# Side-chain swaps in a nanobody against a Sarcina DUF4176 protein

The target is a DUF4176 domain-containing protein from an unclassified Sarcina, possibly a single domain of it: MKYDRLLPIGSVIRIRGGKDLLMIMGCNQVNLQTRQLFDYSGVLYPTGYTDDHHVYIFDHDDIEAVYAVGYLDEESRAFQQEAVMENKKLRTGAMTVDELLGTGRSFDR

The starting binder is a nanobody (VHH): QVQLQESGGGLVQAGGSLRLSCAAAGRTSGIAVMGWFRQAPGKEREFVGTMKWRSGSTYYADSVKGRFIISRDNAKNTVYLQMNSLKPEDTAVYYCAAGDNFSGLGPDGLYWGQGTQVTVSS

The two are predicted to dock like this:
Amino acid sequence: MKYDRLLPIGSVIRIRGGKDLLMIMGCNQVNLQTRQLFDYSGVLYPTGYTDDHHVYIFDHDDIEAVYAVGYLDEESRAFQQEAVMENKKLRTGAMTVDELLGTGRSFDR
Amino acid sequence: QVQLQESGGGLVQAGGSLRLSCAAAGRTSGIAVMGWFRQAPGKEREFVGTMKWRSGSTYYADSVKGRFIISRDNAKNTVYLQMNSLKPEDTAVYYCAAGDNFSGLGPDGLYWGQGTQVTVSS
């Protein structure tokens, strides 16, 4: 799987072995129980977020089909560039989970 | 449903080695991560190490890094824990765990085995 590129938040996809479609809602997601990094988090299409039992984490290579690509503009491309760089740092150990969570990156803008 | 069965526990002298196995059965096609946790008497269950199933990427607790090695046999849906340079403080019940892409992030997102006892004598 290529870590140089991530699908935009808002993309609609289906993962291998799944019947339902997911909407990508985040990237560079860490499962705190297993300490493993995943490329994406997603929620069920078309319902959206309901609760944490229905938030799924997966990698780009788990994606079997892409049904829609999220909205791309200058702002989202800048975010993607940052996300790809962070993904690489996390995969190589140059950044830890605690460092990612403590960056204070604004997701509320 | 995924069912996990550990094996390979036992009594071993300090400095020795032991290899644990965990076989997954049932609906295994969605397994994304497998790994190991342990629980000593009177303590909380603690993380030992995990492996992402497709990529083989591993992550280990600092207390075992360099001494424990996770490996797998994809054809048998089996993960292994090679434990080397064992210390008395490694004594615990070792649990296999698996997570899949379809379970969500809730508290019931991992499947657990029944555990296998490892005892390291001085």

The site centres on the target's strands and loops at Q29–F38 and D52–D59, flanked by target I15–G18 and D62. The binder's CDR2 lies along target T34–F38, while its CDR3 reaches target H53–I57. Numbering is sequential along each chain, with no antibody scheme, and residues not marked as the target's belong to the binder.

All structures and binding effects here are computed, and however plausible, none has been measured. Each design is compared with the parent sequence, the best one up to that point.

1. In CDR1, A32 only grazes target F38. What does A32T do? It is expected to enhance affinity, and the design becomes the parent sequence. Threonine rests against the target's F38 ring, while F102 leaves target G18. The slightly larger side chain probably fills a gap that alanine leaves open.

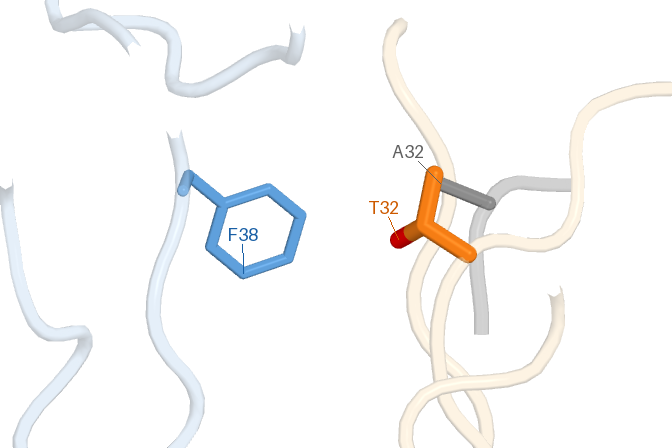
A32T beside target F38, with the old side chain gray, the new one orange and target residues blue, as in all the close-ups. In every panel, a dashed line is a polar contact in that particular model; only those that persist from model to model count as bonds in the text.

2. G99 has no lasting contact, S103 brushes target Y56, and the G106 backbone hydrogen-bonds to target Q33. What follows from G99L+S103G+G106S? The set is expected to enhance affinity and joins A32T in the parent sequence. L99 lies against target N31 and T34, G103 forms a backbone hydrogen bond with target V55, and S106 meets target D52 and H53, hydrogen-bonding to the latter. F102 leaves target I15 and G17. CDR3 appears better seated, though this design cannot apportion the credit.

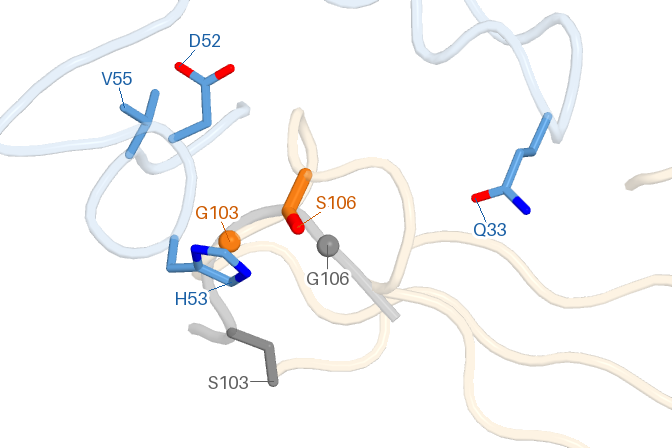
G106S and S103G near target Q33, D52, H53 and V55.

3. The S57 backbone bonds to target Q36. Y59 touches target R35 and V97 and hydrogen-bonds to target D98, while F102 lies on target H54 and Y56. How does S57L+Y59N+F102L fare? Predicted affinity is about the same, so the parent sequence stays. L57 and L102 keep the old contacts, and N59 bonds to the backbone of target R35. Neither aromatic ring seems essential.

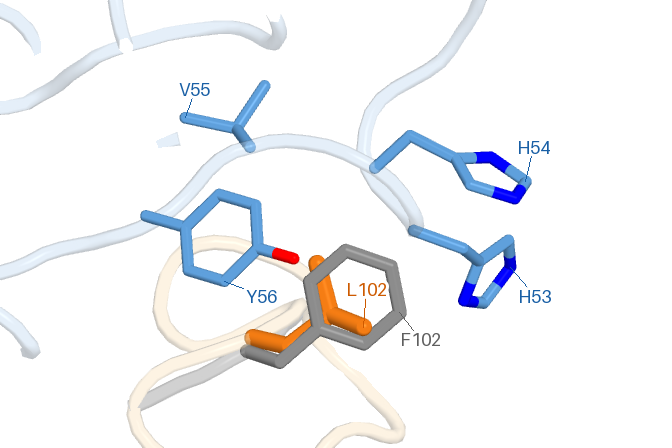
F102L near target H53, H54, V55 and Y56.

4. K52 lies across target Q36 and F38, bonds to the backbone of target L37 and forms a salt bridge with target D59, though the like-charged target R91 is close. What happens with K52Y? A large reduction in affinity is expected. Tyrosine touches target F38 and hydrogen-bonds to target D59, but loses the bond to target L37, and S57 lets go of target Q36. R54 now pairs with target D59, yet a neutral ring apparently cannot replace lysine's flexible, charged tip.

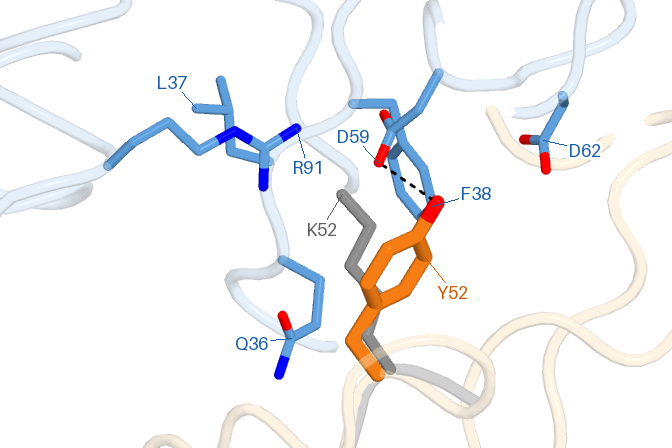
K52Y among target Q36, L37, F38, D59, D62 and R91.

5. P107 makes only glancing contact with target Q33. What is the effect of P107S? Affinity is expected to hold steady, and the swap is not kept. Serine is just as peripheral. S106 loses its hydrogen bond to target H53, which suggests that this bond contributes little.

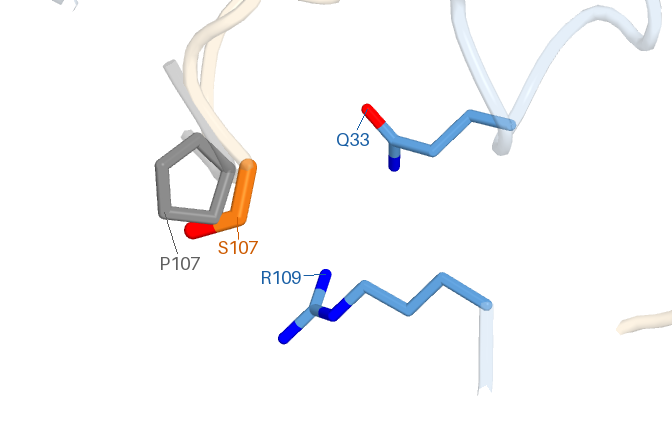
P107S near target Q33 and R109.

6. F102 rests on target H54 and Y56. How does F102R compare? No real change in affinity is predicted, and the parent sequence stands. Arginine keeps the contact with target Y56 but not H54, and S106 again loses its bond to target H53. A long, charged side chain can apparently lie along the tyrosine about as well as a ring can.

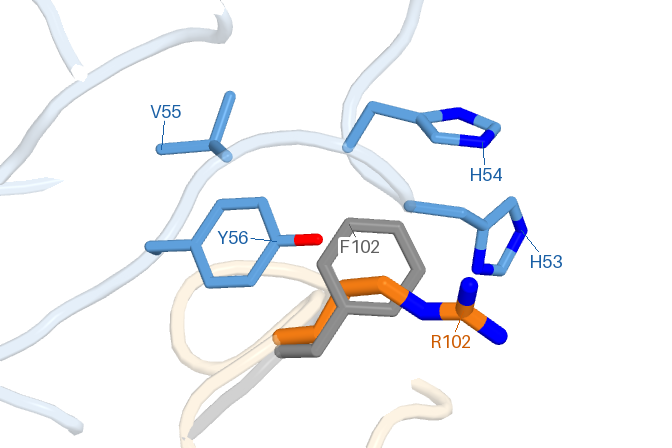
F102R near target H53, H54, V55 and Y56.

7. L99 touches target N31 and T34, N101 pairs its backbone with that of target I57, and G109 has no regular partner. What does L99W+N101V+G109H do? These swaps are expected to reduce affinity sharply. W99 bonds to target Q33 and touches T34 there, but V101 and H109 only skim the surface. The backbone bonds from positions 101 and 103 to target I57 and V55 both vanish, so CDR3 probably sits less well on that strand.

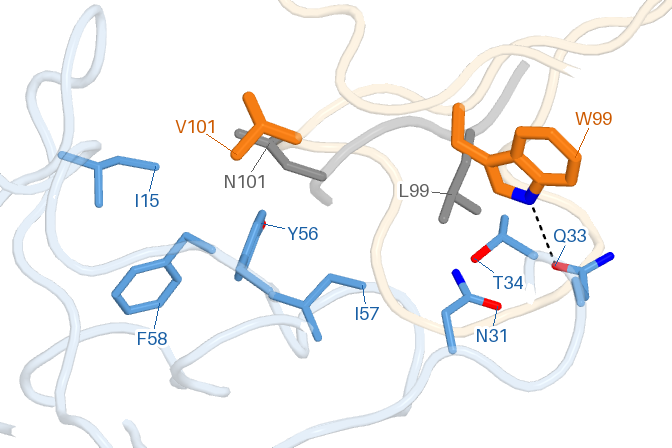
L99W and N101V near target I15, N31, Q33, T34, Y56 and I57.

8. L105 sits against target V55 and I57, P107 brushes target Q33, and L110 rests on that same glutamine. What comes of L105H+P107E+L110W? Affinity is expected to fall steeply. The binder shifts: W110 bonds to target Q33, but H105 scarcely reaches target H53, E107 finds no partner, and T32 and L99 lose their contacts. Taking leucine off a hydrophobic patch is one plausible cause, and the bulk of tryptophan is another.

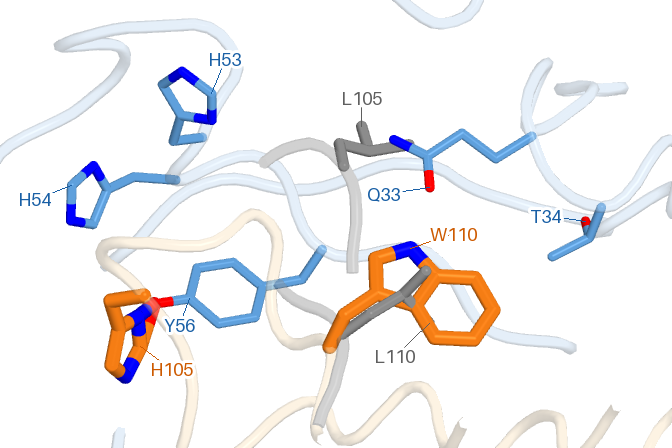
L105H and L110W near target Q33, T34, H53, H54 and Y56, with the old binder laid onto the new pose.

9. Y59 contacts target R35, V97 and D98, L99 contacts target N31 and T34, and F102 contacts target H54 and Y56. How does Y59T+L99F+F102V fare? It is expected to reduce affinity greatly. T59 retains only target R35, F99 additionally reaches target I57, and V102 makes little contact. The backbone bonds to target V55 and I57 disappear again, perhaps because the larger residue at 99 displaces the loop, though no swap is tested alone.

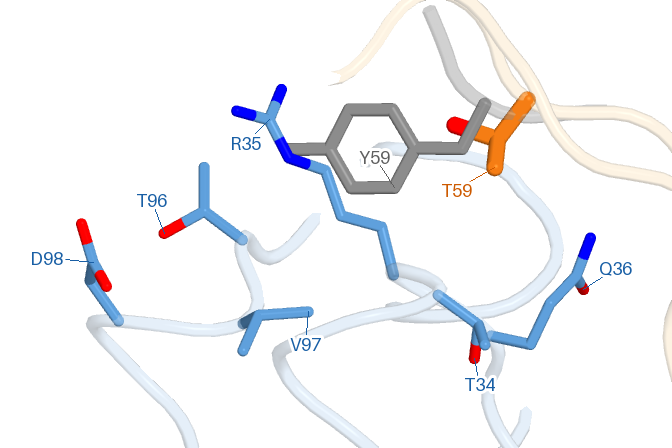
Y59T near target R35, Q36, V97 and D98.

10. K52 engages target Q36, L37, F38 and D59. What does K52F do? The expected result is a severe reduction in affinity. No reliable binding pose emerges, so new contacts cannot be described. Phenylalanine can form neither lysine's salt bridge nor its side-chain hydrogen bond, which, together with the tyrosine result, suggests that this spot needs a positively charged donor.

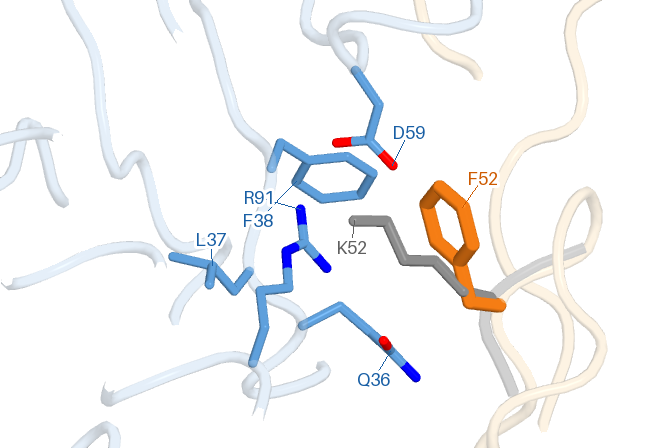
K52F with target Q36, L37, F38, D59 and R91.

11. V33 touches target T34, Q36 and F38, T58 grazes target Q36, and F102 lies on target H54 and Y56. What follows from V33L+T58I+F102V? Much lower affinity is expected. I58 and V102 keep the old contacts, but L33 loses target F38, L99 leaves target T34, and L105 leaves target V55. Leucine may fit poorly where the compact valine sits, although the other swaps could share the blame.

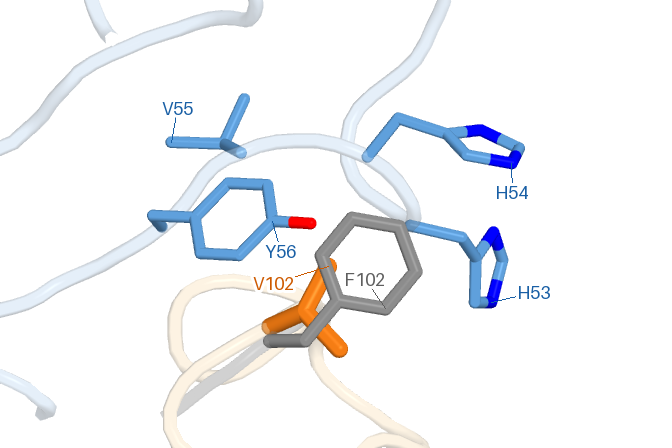
F102V near target H53, H54, V55 and Y56.

12. S57 bonds through its backbone to target Q36, L99 meets target N31 and T34, and F102 meets target H54 and Y56. What about S57G+L99I+F102Y? This combination is expected to reduce affinity substantially. G57 keeps its bond, and Y102 adds contact with target H53 and a hydrogen bond to target Y56. However, I99 loses target N31, and the backbone bonds to target V55 and I57 break. That pairing probably matters more than the new side-chain contacts.

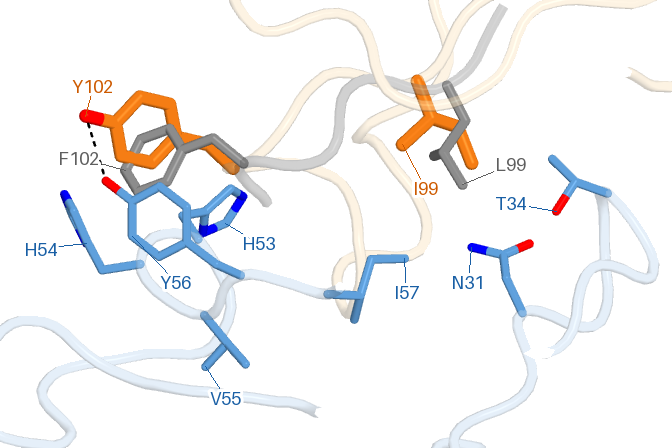
F102Y and L99I near target N31, T34, H53, H54 and Y56.

13. T58 brushes target Q36, F102 covers target H54 and Y56, and the G104 backbone bonds to target N31. How does T58V+F102S+G104T compare? It is expected to reduce affinity. V58 stays marginal, and S102 keeps only target Y56. T104 gives up target N31, bonds to the backbone of target V55 and touches target I57, which L105 leaves. A side chain at 104 may compete with the leucine for space.

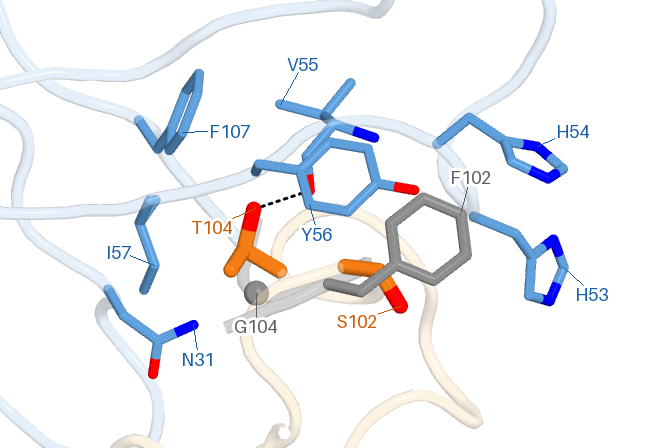
F102S and G104T near target N31, H54, V55, Y56 and I57.

14. S106 lies against target D52 and H53 and hydrogen-bonds to the histidine. What is the effect of S106Q? Expected affinity is essentially unchanged, so serine stays. Glutamine reproduces these contacts, and the P107 backbone gains a bond to target Q33. The position seems to have room for a longer polar side chain without rewarding it.

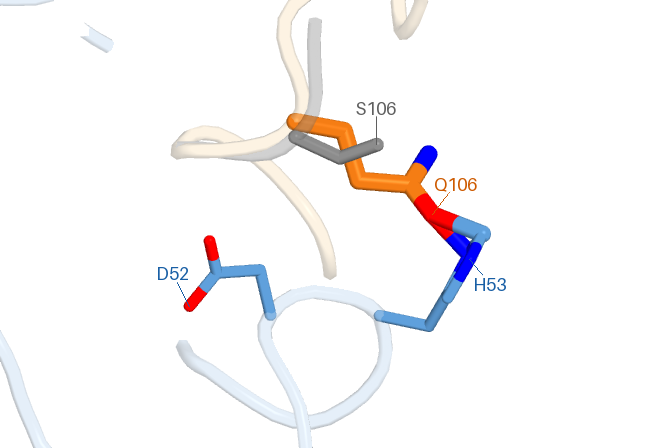
S106Q beside target D52 and H53.

15. R54 touches the like-charged target R16 and forms a salt bridge with target D62. G103 pairs with the backbone of target V55, and L105 rests on target V55 and I57. What does R54G+G103W+L105I do? A major loss of affinity is expected. Neither G54 nor I105 holds a contact. W103 touches target I57 but forfeits the backbone bond, and G104 releases target N31. Several anchors go at once, and any of them could account for the loss.

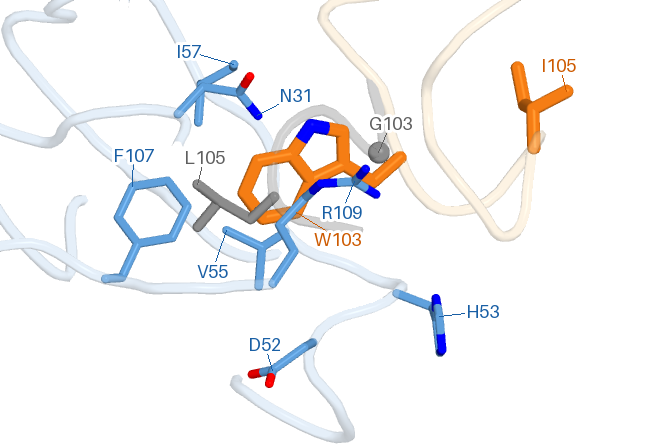
L105I and G103W near target N31, D52, H53, V55 and I57, with the old binder laid onto the new pose.

16. L99 touches target N31 and T34, F102 touches target H54 and Y56, and L105 touches target V55 and I57. What comes of L99I+F102A+L105F? The design is expected to reduce affinity markedly. F105 keeps leucine's partners and adds target M25, S41 and D52, while I99 barely reaches its neighbours and A102 retains only target Y56. Looser packing at 99 and 102 may outweigh the gain, or the ring may fit poorly despite its wider reach.

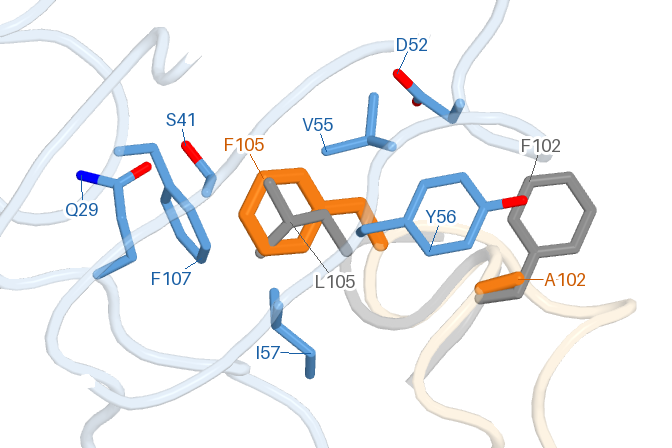
L105F and F102A near target S41, D52, V55, Y56 and I57.

17. L105 contacts target V55 and I57, S106 contacts target D52 and H53, and D108 hydrogen-bonds to target H53. How does L105M+S106H+D108L fare? Affinity is expected to drop a long way. M105 makes no lasting contact, H106 keeps only target H53, and L108 merely brushes it. N101 and F102 also lose their partners, suggesting that changes in this stretch unsettle much of CDR3.

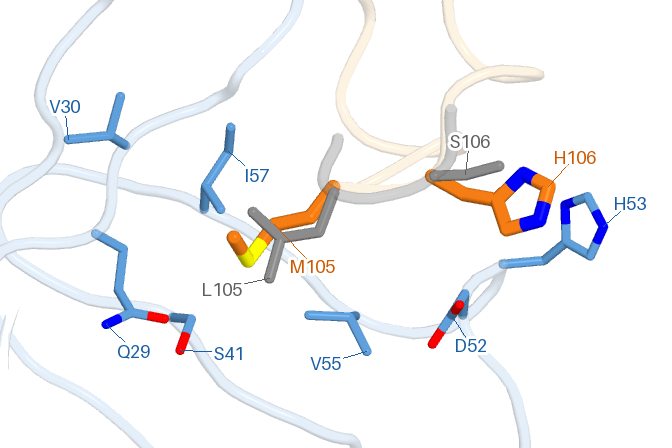
L105M and S106H near target D52, H53, V55 and I57.

18. S106 sits against target D52 and H53, with a hydrogen bond to the latter. What happens with S106G? Restoring the original glycine is expected to reduce affinity. It hardly touches either residue, and the loop rearranges, with L99 leaving target N31. Since glutamine serves equally well and the hydrogen bond is dispensable elsewhere, the side chain probably helps by packing or by limiting flexibility.

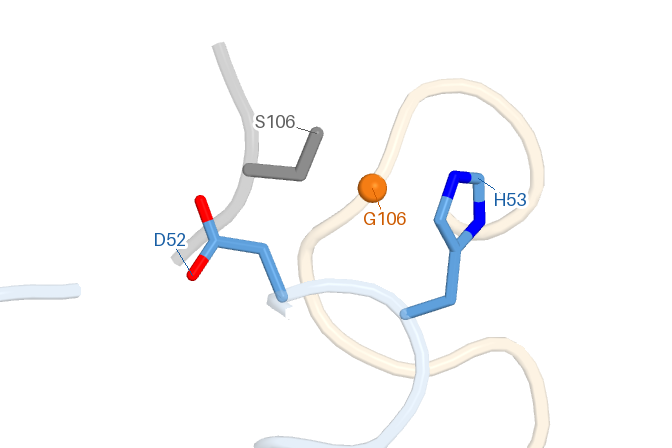
S106G beside target D52 and H53.

19. Y59 contacts target R35, V97 and D98, N101 pairs with the backbone of target I57, and F102 rests on target H54 and Y56. What does Y59L+N101R+F102K do? It is expected to enhance affinity and becomes the parent sequence. L59 lies against target R35 and Q36, and K102 keeps phenylalanine's partners. R101 preserves the backbone pairing while reaching target I15 and bonding to the backbone of target R16. That added reach is a plausible source of the gain, but no design isolates it.

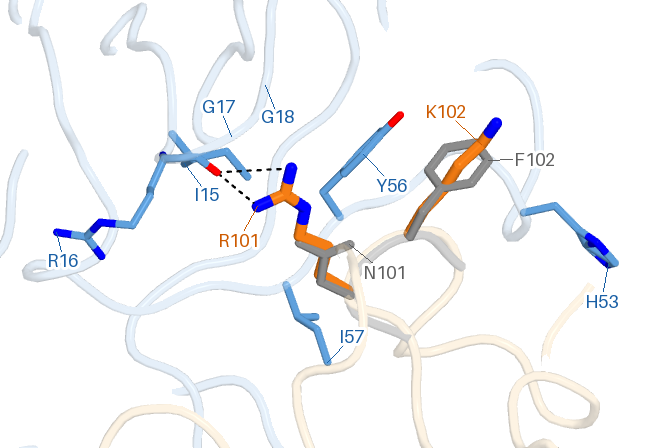
N101R and F102K near target I15, R16, H53, Y56 and I57.

This last design is the best overall, with far higher predicted affinity than the start and a confidently modelled interface. It carries A32T+Y59L+G99L+N101R+F102K+S103G+G106S: QVQLQESGGGLVQAGGSLRLSCAAAGRTSGITVMGWFRQAPGKEREFVGTMKWRSGSTLYADSVKGRFIISRDNAKNTVYLQMNSLKPEDTAVYYCAALDRKGGLSPDGLYWGQGTQVTVSS

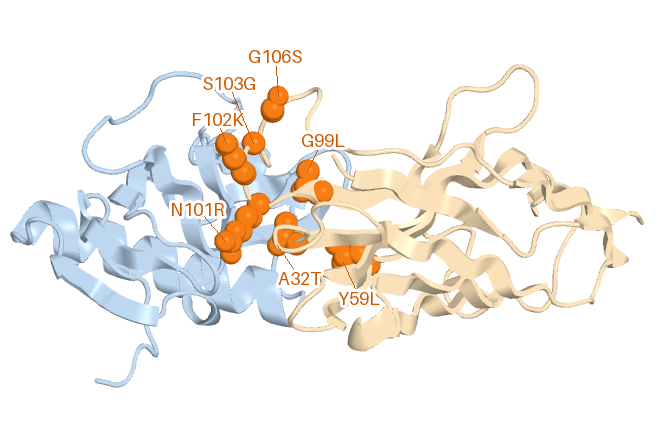
The final complex, with the target pale blue, the binder pale orange and side chains that differ from the start as orange spheres.

Along target T34–F38, the predictions favor compact side chains at T32 and V33, hydrogen bonds from T50 and the S57 backbone, and framework support from F47. The clearest requirement is lysine at 52, bridging the backbone of target L37 and the charge of target D59. Both aromatic replacements there are strongly disfavored. R54 adds a salt bridge to target D62, though its value is never tested alone.

In CDR3, the predictions favor backbone pairing with target V55 and I57, supplied by G103 and R101, with glycine at 104 bonding to target N31. They also favor leucine at 99, against target N31 and T34, and at 105, against target I57. Every design replacing either leucine has much lower predicted affinity, although each carries other swaps too. Position 106 does better with serine or glutamine than with glycine, even though its contacts are not prominent in the final model.

Positions 59, 102 and 107 allow more variety: leucine, arginine and lysine all appear at 102 in designs that match or beat their parent sequence. The predictions weigh against bulky residues that gain local contacts while CDR3 loses its backbone hold on the target strand.